Engineer: The target is gamma-soluble NSF attachment protein: MAAQKINEGLEHLAKAEKYLKTGFLKWKPDYDSAASEYGKAAVAFKNAKQFEQAKDACLREAVAHENNRALFHAAKAYEQAGMMLKVSNTVSKWLWRYSELANS

The starting binder is a nanobody: QVQLVESGGALVQPGGSLRLSCAASGFTISGSLGRWYRQAPGKEREWVAGMYSGRFFISYEDSVKGRFTISRDDARNTVYLQMNSLKPEDTAVYYCNVLEDGSYWGQGTQVTVSS

A model of the two together, with the target as the first chain:
Amino acid sequence: MAAQKINEGLEHLAKAEKYLKTGFLKWKPDYDSAASEYGKAAVAFKNAKQFEQAKDACLREAVAHENNRALFHAAKAYEQAGMMLKVSNTVSKWLWRYSELANS
Amino acid sequence: QVQLVESGGALVQPGGSLRLSCAASGFTISGSLGRWYRQAPGKEREWVAGMYSGRFFISYEDSVKGRFTISRDDARNTVYLQMNSLKPEDTAVYYCNVLEDGSYWGQGTQVTVSS
């Protein structure tokens, strides 16, 4: 039950990383597709109560949105990461990072 | 041509340790999701552990967490499963899986923990 969702999360992470890969015929990472897959990974990990991994997926989603210049979506993903940290009692690090982005 | 070969399965006592290896040939495992599954007699194959590139994206099924460690050596094109504190319920055929564009499976290696 939880194992299935954890494995799904890993599959989405792997897919996201492939979208970020560049090569001969792909000169630019596909940040939009990567962000989508990171978001799906975050949901899978959250549903499995793997909040540390869900937080990491949300942060990677946020970075992908930043690189795609989708700052509204990046802020939303950082907020979701903070919600995962709140459950895991690591809120202060996220708040510092969010504050830094808001002040840049 | 494309092949995954598991090795290291054996008969061990409860509390013992084994290290499984999964050697890939015909393709490179770098940038792929490496996984271990197991199938006990009369049961469906179940996911045990997975990792993508390095140690950052690593997860385990709850019953093996803290006892099993997945790792990889991309230079040797190999995925490993270190199994410690083995229990009779760990008895199964262990399968290596590598997810690229599609799934590749090995033929399995038998692990038996006698009780």

Where do they meet?

Analyst: All structures and binding effects here are computed, not measured. Numbering runs sequentially along each chain, without an antibody scheme. The site is largely helical. The binder's Arg35, Tyr37 and Trp47 hydrogen-bond to target Asn7, and Arg35 also forms a salt bridge with target Glu11. CDR2 lies against target Leu10, Leu13, Ala14, Glu17, Gln53 and Arg60, while Glu100 and Asp101 in CDR3 pair with target Lys18.

Engineer: Binder Tyr52 rests against target Ala14 and Glu17. Could Y52H strengthen binding?

Analyst: No, predicted binding stays level, so the starting design remains the parent. Histidine touches the same residues, suggesting that a smaller ring serves about as well.

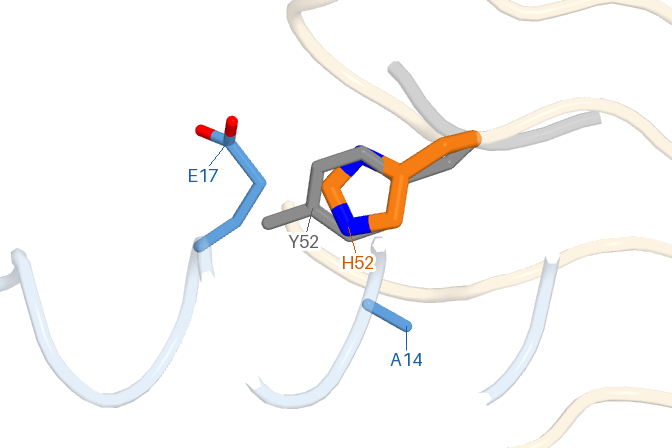
Y52H is shown with the old side chain gray, the new one orange, and target Ala14 and Glu17 blue. The close-ups each come from a single predicted structure, whose polar contacts are dashed; the discussion ignores those that don't recur across predictions.

Engineer: Binder Ser59 touches target Leu10 and hydrogen-bonds to Gln53. Should S59R be avoided?

Analyst: Yes, predicted binding drops. The mutant has no reliable pose, but a long, charged arginine probably fits poorly where a small hydroxyl meets target Gln53.

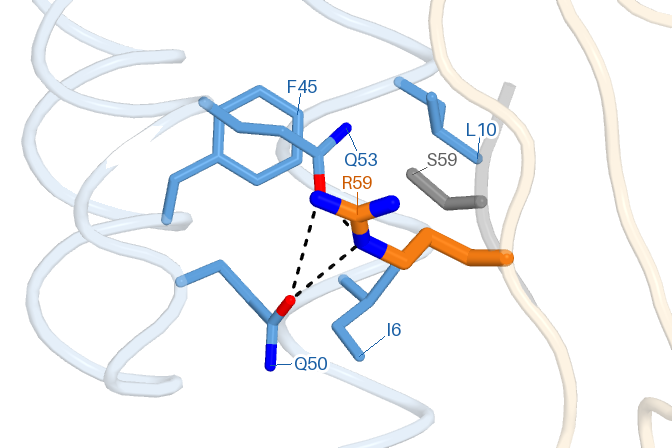
S59R is shown with target Ile6, Leu10, Phe45, Gln50 and Gln53.

Engineer: Binder Phe56 leans on target Arg60. Does F56I make the binder less sticky?

Analyst: No, it is predicted to become stickier, and this mutant becomes the parent. Isoleucine only grazes target Arg60, so the contacts don't explain the gain.

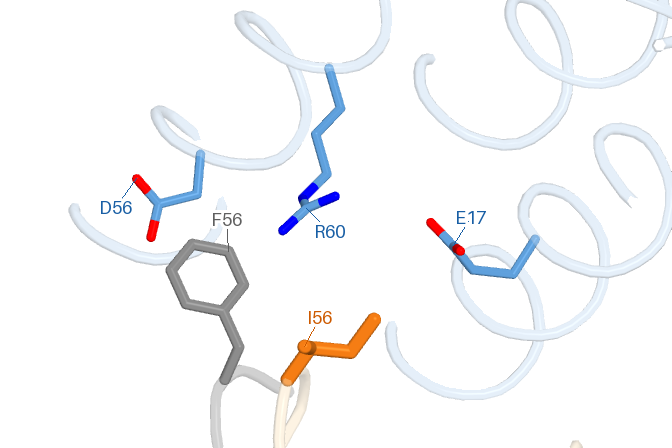
F56I is shown with target Glu17, Asp56 and Arg60.

Engineer: Gly54 in CDR2 has no steady contact with the target. What happens to affinity with G54S?

Analyst: Predicted affinity falls sharply, and no dependable pose emerges. Glycine permits backbone shapes that serine resists, so in this parent the substitution may strain or crowd the loop.

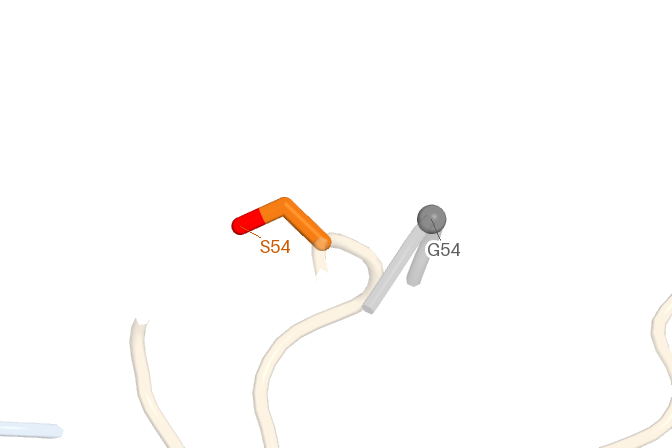
G54S is shown with no target residue near enough to draw.

Engineer: Binder Phe57 sits against target Leu13, Glu17 and Arg60, and binder Ile58 brushes target Gln53. Could F57Y with I58V boost binding?

Analyst: No, the pair is expected to reduce it. The new contacts are uncertain. A hydroxyl may be unwelcome near the nonpolar target Leu13, but either substitution could be responsible.

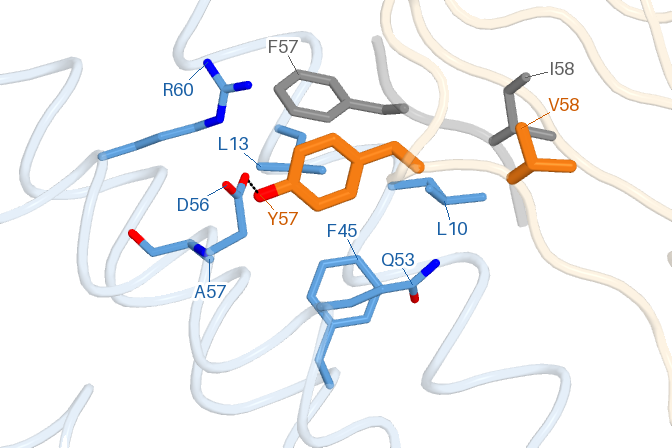
F57Y and I58V are shown with target residues including Leu13, Gln53 and Arg60.

Engineer: In CDR1, Leu33 touches target Leu10, Glu11 and Ala14, while Arg35 bonds to target Asn7 and Glu11. Should L33V and R35L, together with F57Y beside target Leu13, be avoided?

Analyst: Yes, predicted binding drops steeply, with no trustworthy pose. Leucine cannot supply arginine's hydrogen bond or salt bridge, a plausible cost, though this mutant doesn't isolate it.

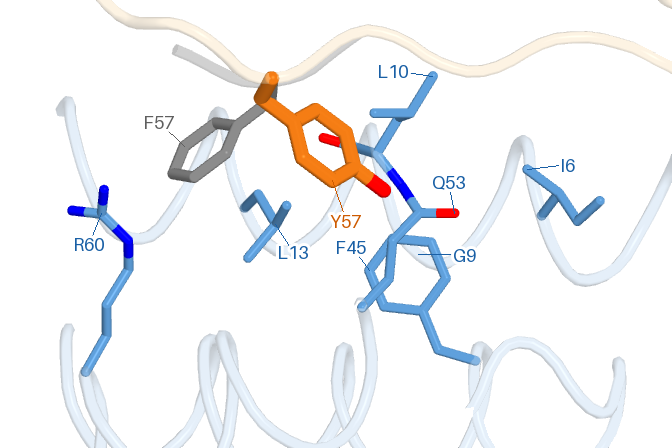
F57Y is shown near target Leu10, Leu13 and Arg60, with the mutant overlaid on the parent's pose.

Engineer: Take R35Y, Y52L and I58L together. Here the binder's arginine holds target Asn7 and Glu11, its tyrosine meets Ala14 and Glu17, and its isoleucine skims Gln53. Is the mutant less sticky?

Analyst: Yes, far less sticky by prediction. Its placement is unresolved. Losing the positive charge opposite target Glu11 may matter again, but the CDR2 substitutions could also contribute.

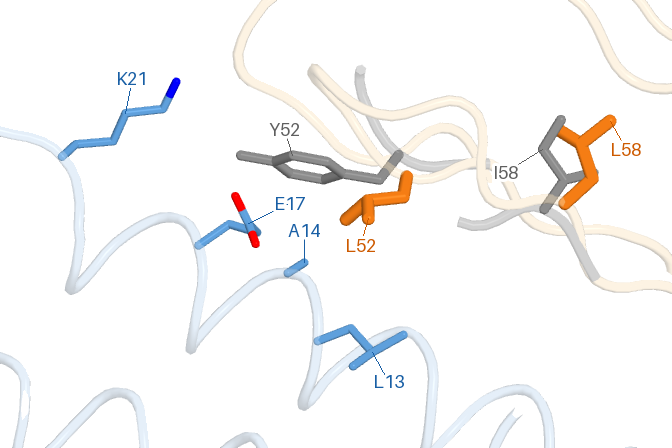
Y52L and I58L are overlaid on the parent's pose near target Leu13, Ala14, Glu17 and Lys21.

Engineer: Binder Tyr52 still meets target Ala14 and Glu17, and binder Gly54 has no steady partner. What happens to affinity when Y52V and G54S come together?

Analyst: Predicted affinity rises greatly, making this the parent. Binder Val52 contacts target Leu13 and Glu17, and binder Ser54 hydrogen-bonds to that glutamate through both backbone and side chain. Binder Phe57 gains contact with target Asp56, while binder Glu61 loses target Ala3. Since G54S alone was harmful, the smaller valine may let the loop settle where serine can reach the carboxylate. Valine's effect without serine is unknown.

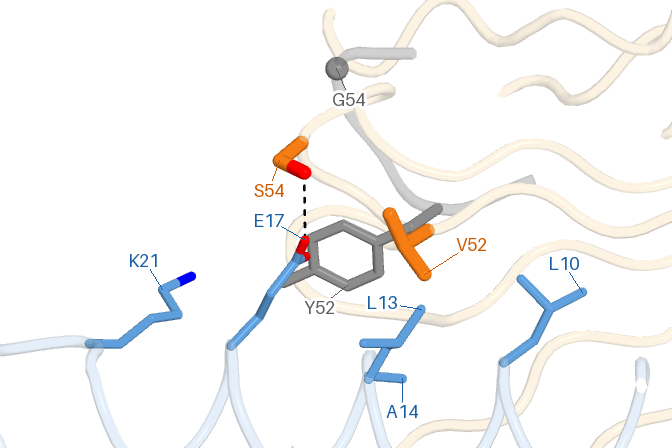
Y52V and G54S are shown with target Leu10, Leu13, Ala14, Glu17 and Lys21.

Engineer: Binder Ser53 now grazes target Glu17, binder Ser54 bonds to it, and binder Phe57 meets target Leu13, Asp56 and Arg60. Could S53G, S54A and F57I boost binding?

Analyst: No, computed binding is much weaker, and the pose is uncertain. Removing a hydrogen-bonding hydroxyl and a broad aromatic surface could both hurt, but their shares can't be separated.

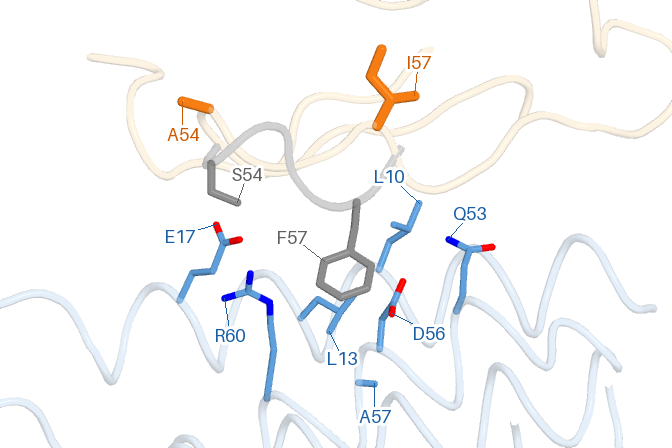
F57I and S54A are overlaid on the parent's pose near target Leu13, Glu17, Asp56 and Arg60.

Engineer: Binder Gly50 just reaches target Leu10, binder Ser59 contacts target Leu10 and Gln53, and Leu99 in CDR3 lies on target Glu11. Should the combination of G50R, S59T and L99Y be avoided?

Analyst: Yes, predicted binding drops heavily. No clear pose results, but each substitution adds bulk at the interface, so crowding is a reasonable guess.

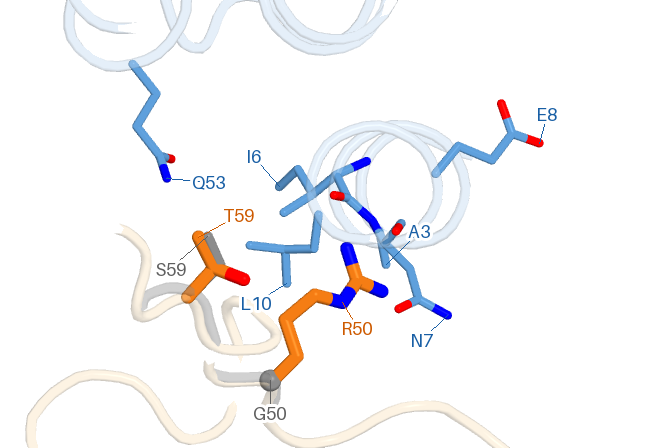
S59T and G50R are overlaid on the parent's pose near target Asn7, Leu10 and Gln53.

Engineer: Binder Gly31 and Ile58 lightly touch target Lys21 and Gln53 respectively, and binder Leu33 covers target Leu10 and Glu11. With G31P, L33P and I58A, is the binder less sticky?

Analyst: Yes, it is modelled as much less sticky, without a settled pose. Proline restricts the backbone and removes an amide hydrogen, so CDR1 may be distorted, although I58A could share the blame.

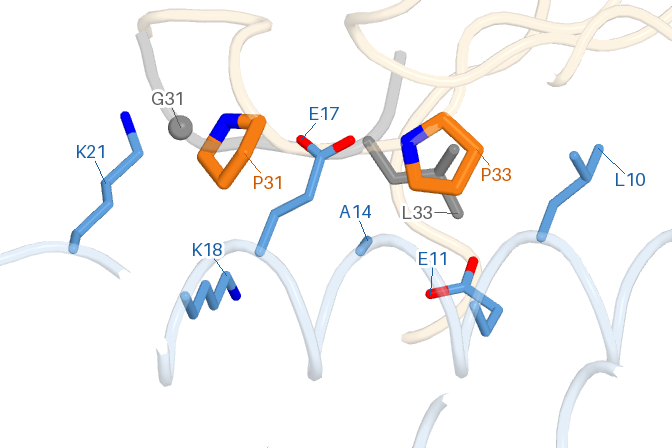
L33P and G31P are shown with target residues including Leu10, Glu11 and Lys21.

Engineer: Binder Val52 nestles against target Leu13 and Glu17. What does V52K do to affinity?

Analyst: Predicted affinity falls a long way. Lysine might seem a partner for the glutamate, but no reliable pose supports that pairing. Its length and charge probably suit this snug spot poorly.

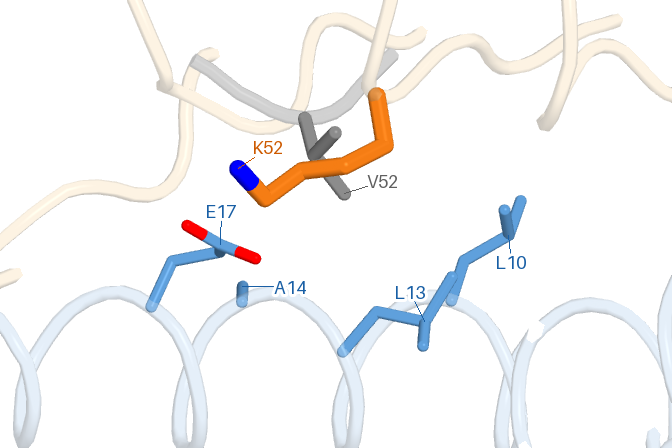
V52K is shown with target Leu10, Leu13, Ala14 and Glu17.

Engineer: Binder Gly31 hardly reaches target Lys21. Could G31E improve binding?

Analyst: No, binding is expected to stay level, and the parent is kept. The glutamate lies against target Lys21 and forms a salt bridge, while binder Ser53 gains a hydrogen bond to target Glu17. The cost of shedding water may offset these additions.

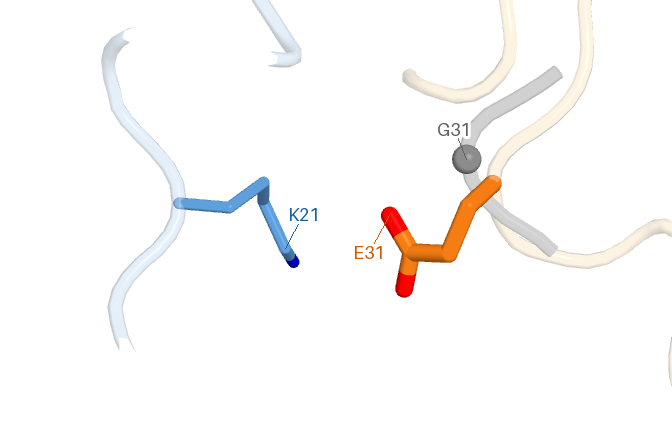
G31E is shown with target Lys21.

Engineer: Should V52G, which removes the binder's valine side chain from target Leu13 and Glu17, be avoided?

Analyst: Yes, computed binding drops sharply, leaving the pose in doubt. Glycine probably gives up nonpolar packing and loosens the loop that presents binder Ser54.

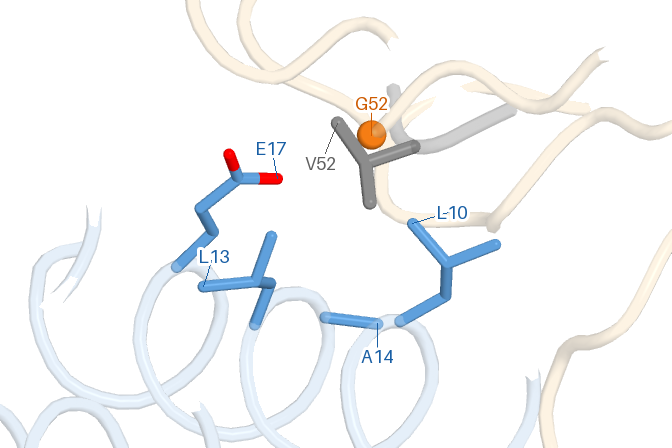
V52G is shown with target Leu10, Leu13, Ala14 and Glu17.

Engineer: Binder Leu33 contacts target Leu10 and Glu11, binder Val52 contacts target Leu13 and Glu17, and binder Asp101 pairs with target Lys18. Do L33F, V52T and D101W make it less sticky?

Analyst: Yes, the predicted loss is large, and the mutant can't be placed confidently. Extra bulk, a hydroxyl replacing a methyl, and a lost negative charge are all possible causes.

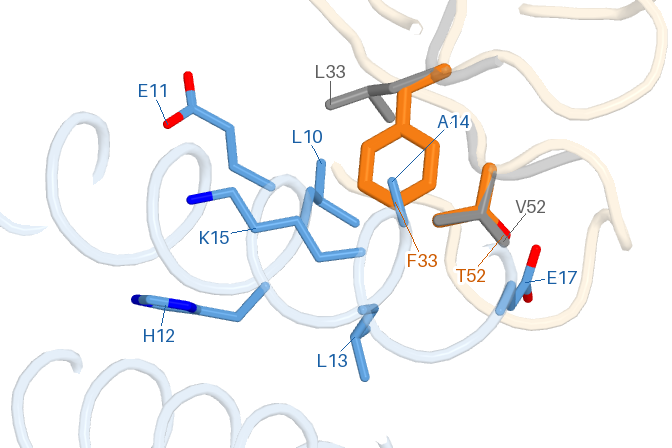
L33F and V52T are overlaid on the parent's pose near target Leu10, Glu11, Leu13 and Glu17.

Engineer: Binder Ser54 holds target Glu17 through backbone and side chain. What happens to affinity with S54N?

Analyst: Modelled affinity falls steeply. Asparagine still touches and hydrogen-bonds to the glutamate, but the backbone bond disappears, and binder Ile56 loses contact with target Arg60. The longer side chain likely displaces the loop.

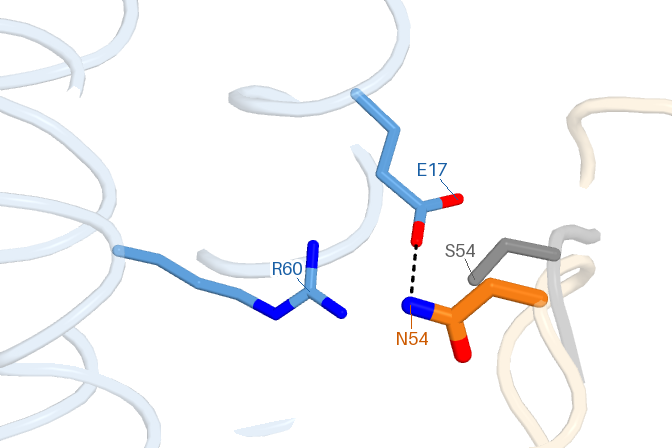
S54N is shown with target Glu17 and Arg60.

Engineer: In this parent, binder Ser30, Ser53 and Glu100 only skim target Lys21, Glu17 and Lys18 respectively. Could S30D, S53A and E100D boost binding?

Analyst: Yes, predicted binding improves, and this becomes the parent. Binder Asp30 still only skims target Lys21, but binder Ala53 makes a backbone hydrogen bond to target Glu17, and binder Asp100 forms a salt bridge with target Lys18. Either new bond could account for the gain.

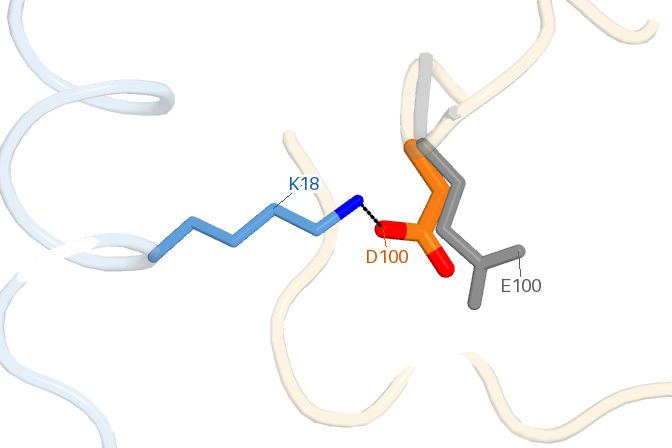
E100D is shown with target Lys18.

Engineer: Should D30S, restoring the binder's serine where aspartate brushes target Lys21, be avoided?

Analyst: Not necessarily; it is predicted to be neutral, and the parent stays. Serine makes no steady target contact. The preceding gain therefore probably comes from S53A, E100D or both.

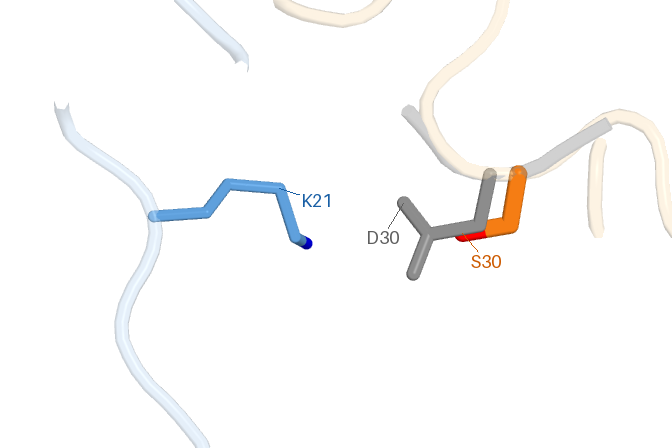
D30S is shown with target Lys21.

Engineer: Which design comes out best overall?

Analyst: The one carrying S30D, Y52V, S53A, G54S, F56I and E100D, which has a confidently modelled interface and is predicted to bind far better than the start: QVQLVESGGALVQPGGSLRLSCAASGFTIDGSLGRWYRQAPGKEREWVAGMVASRIFISYEDSVKGRFTISRDDARNTVYLQMNSLKPEDTAVYYCNVLDDGSYWGQGTQVTVSS

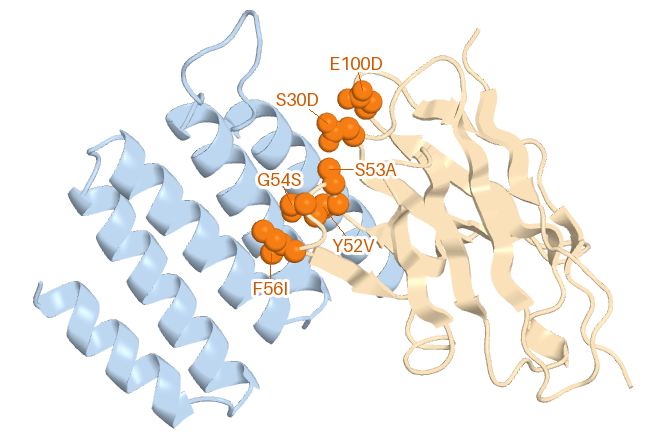
The final complex is shown with the target pale blue, the binder pale orange, and side chains that differ from the start as orange spheres.

Engineer: What does this target want from a binder?

Analyst: The predictions favor a CDR2 that grips target Glu17, with compact, nonpolar Val52 beside Ser54 and backbone hydrogen bonds from positions 53 and 54. Near target Arg60, they prefer isoleucine to phenylalanine at binder position 56. Near target Gln53, they prefer small, polar serine to arginine at binder position 59.

The favored binder also keeps hydrophobic Leu33 and Trp47 over target Leu10, Phe57 on target Leu13, and Leu99 against target Glu11. Its Arg35, Tyr37 and Trp47 hydrogen-bond to target Asn7. Charges are matched, with binder Arg35 opposite target Glu11 and binder Asp100 and Asp101 opposite target Lys18. These roles are less certain, since none of those positions is changed alone.

The predictions argue against lysine or glycine at binder position 52, asparagine at 54, and serine at 54 while Tyr52 remains. They show no clear reward for adding acidic side chains near target Lys21.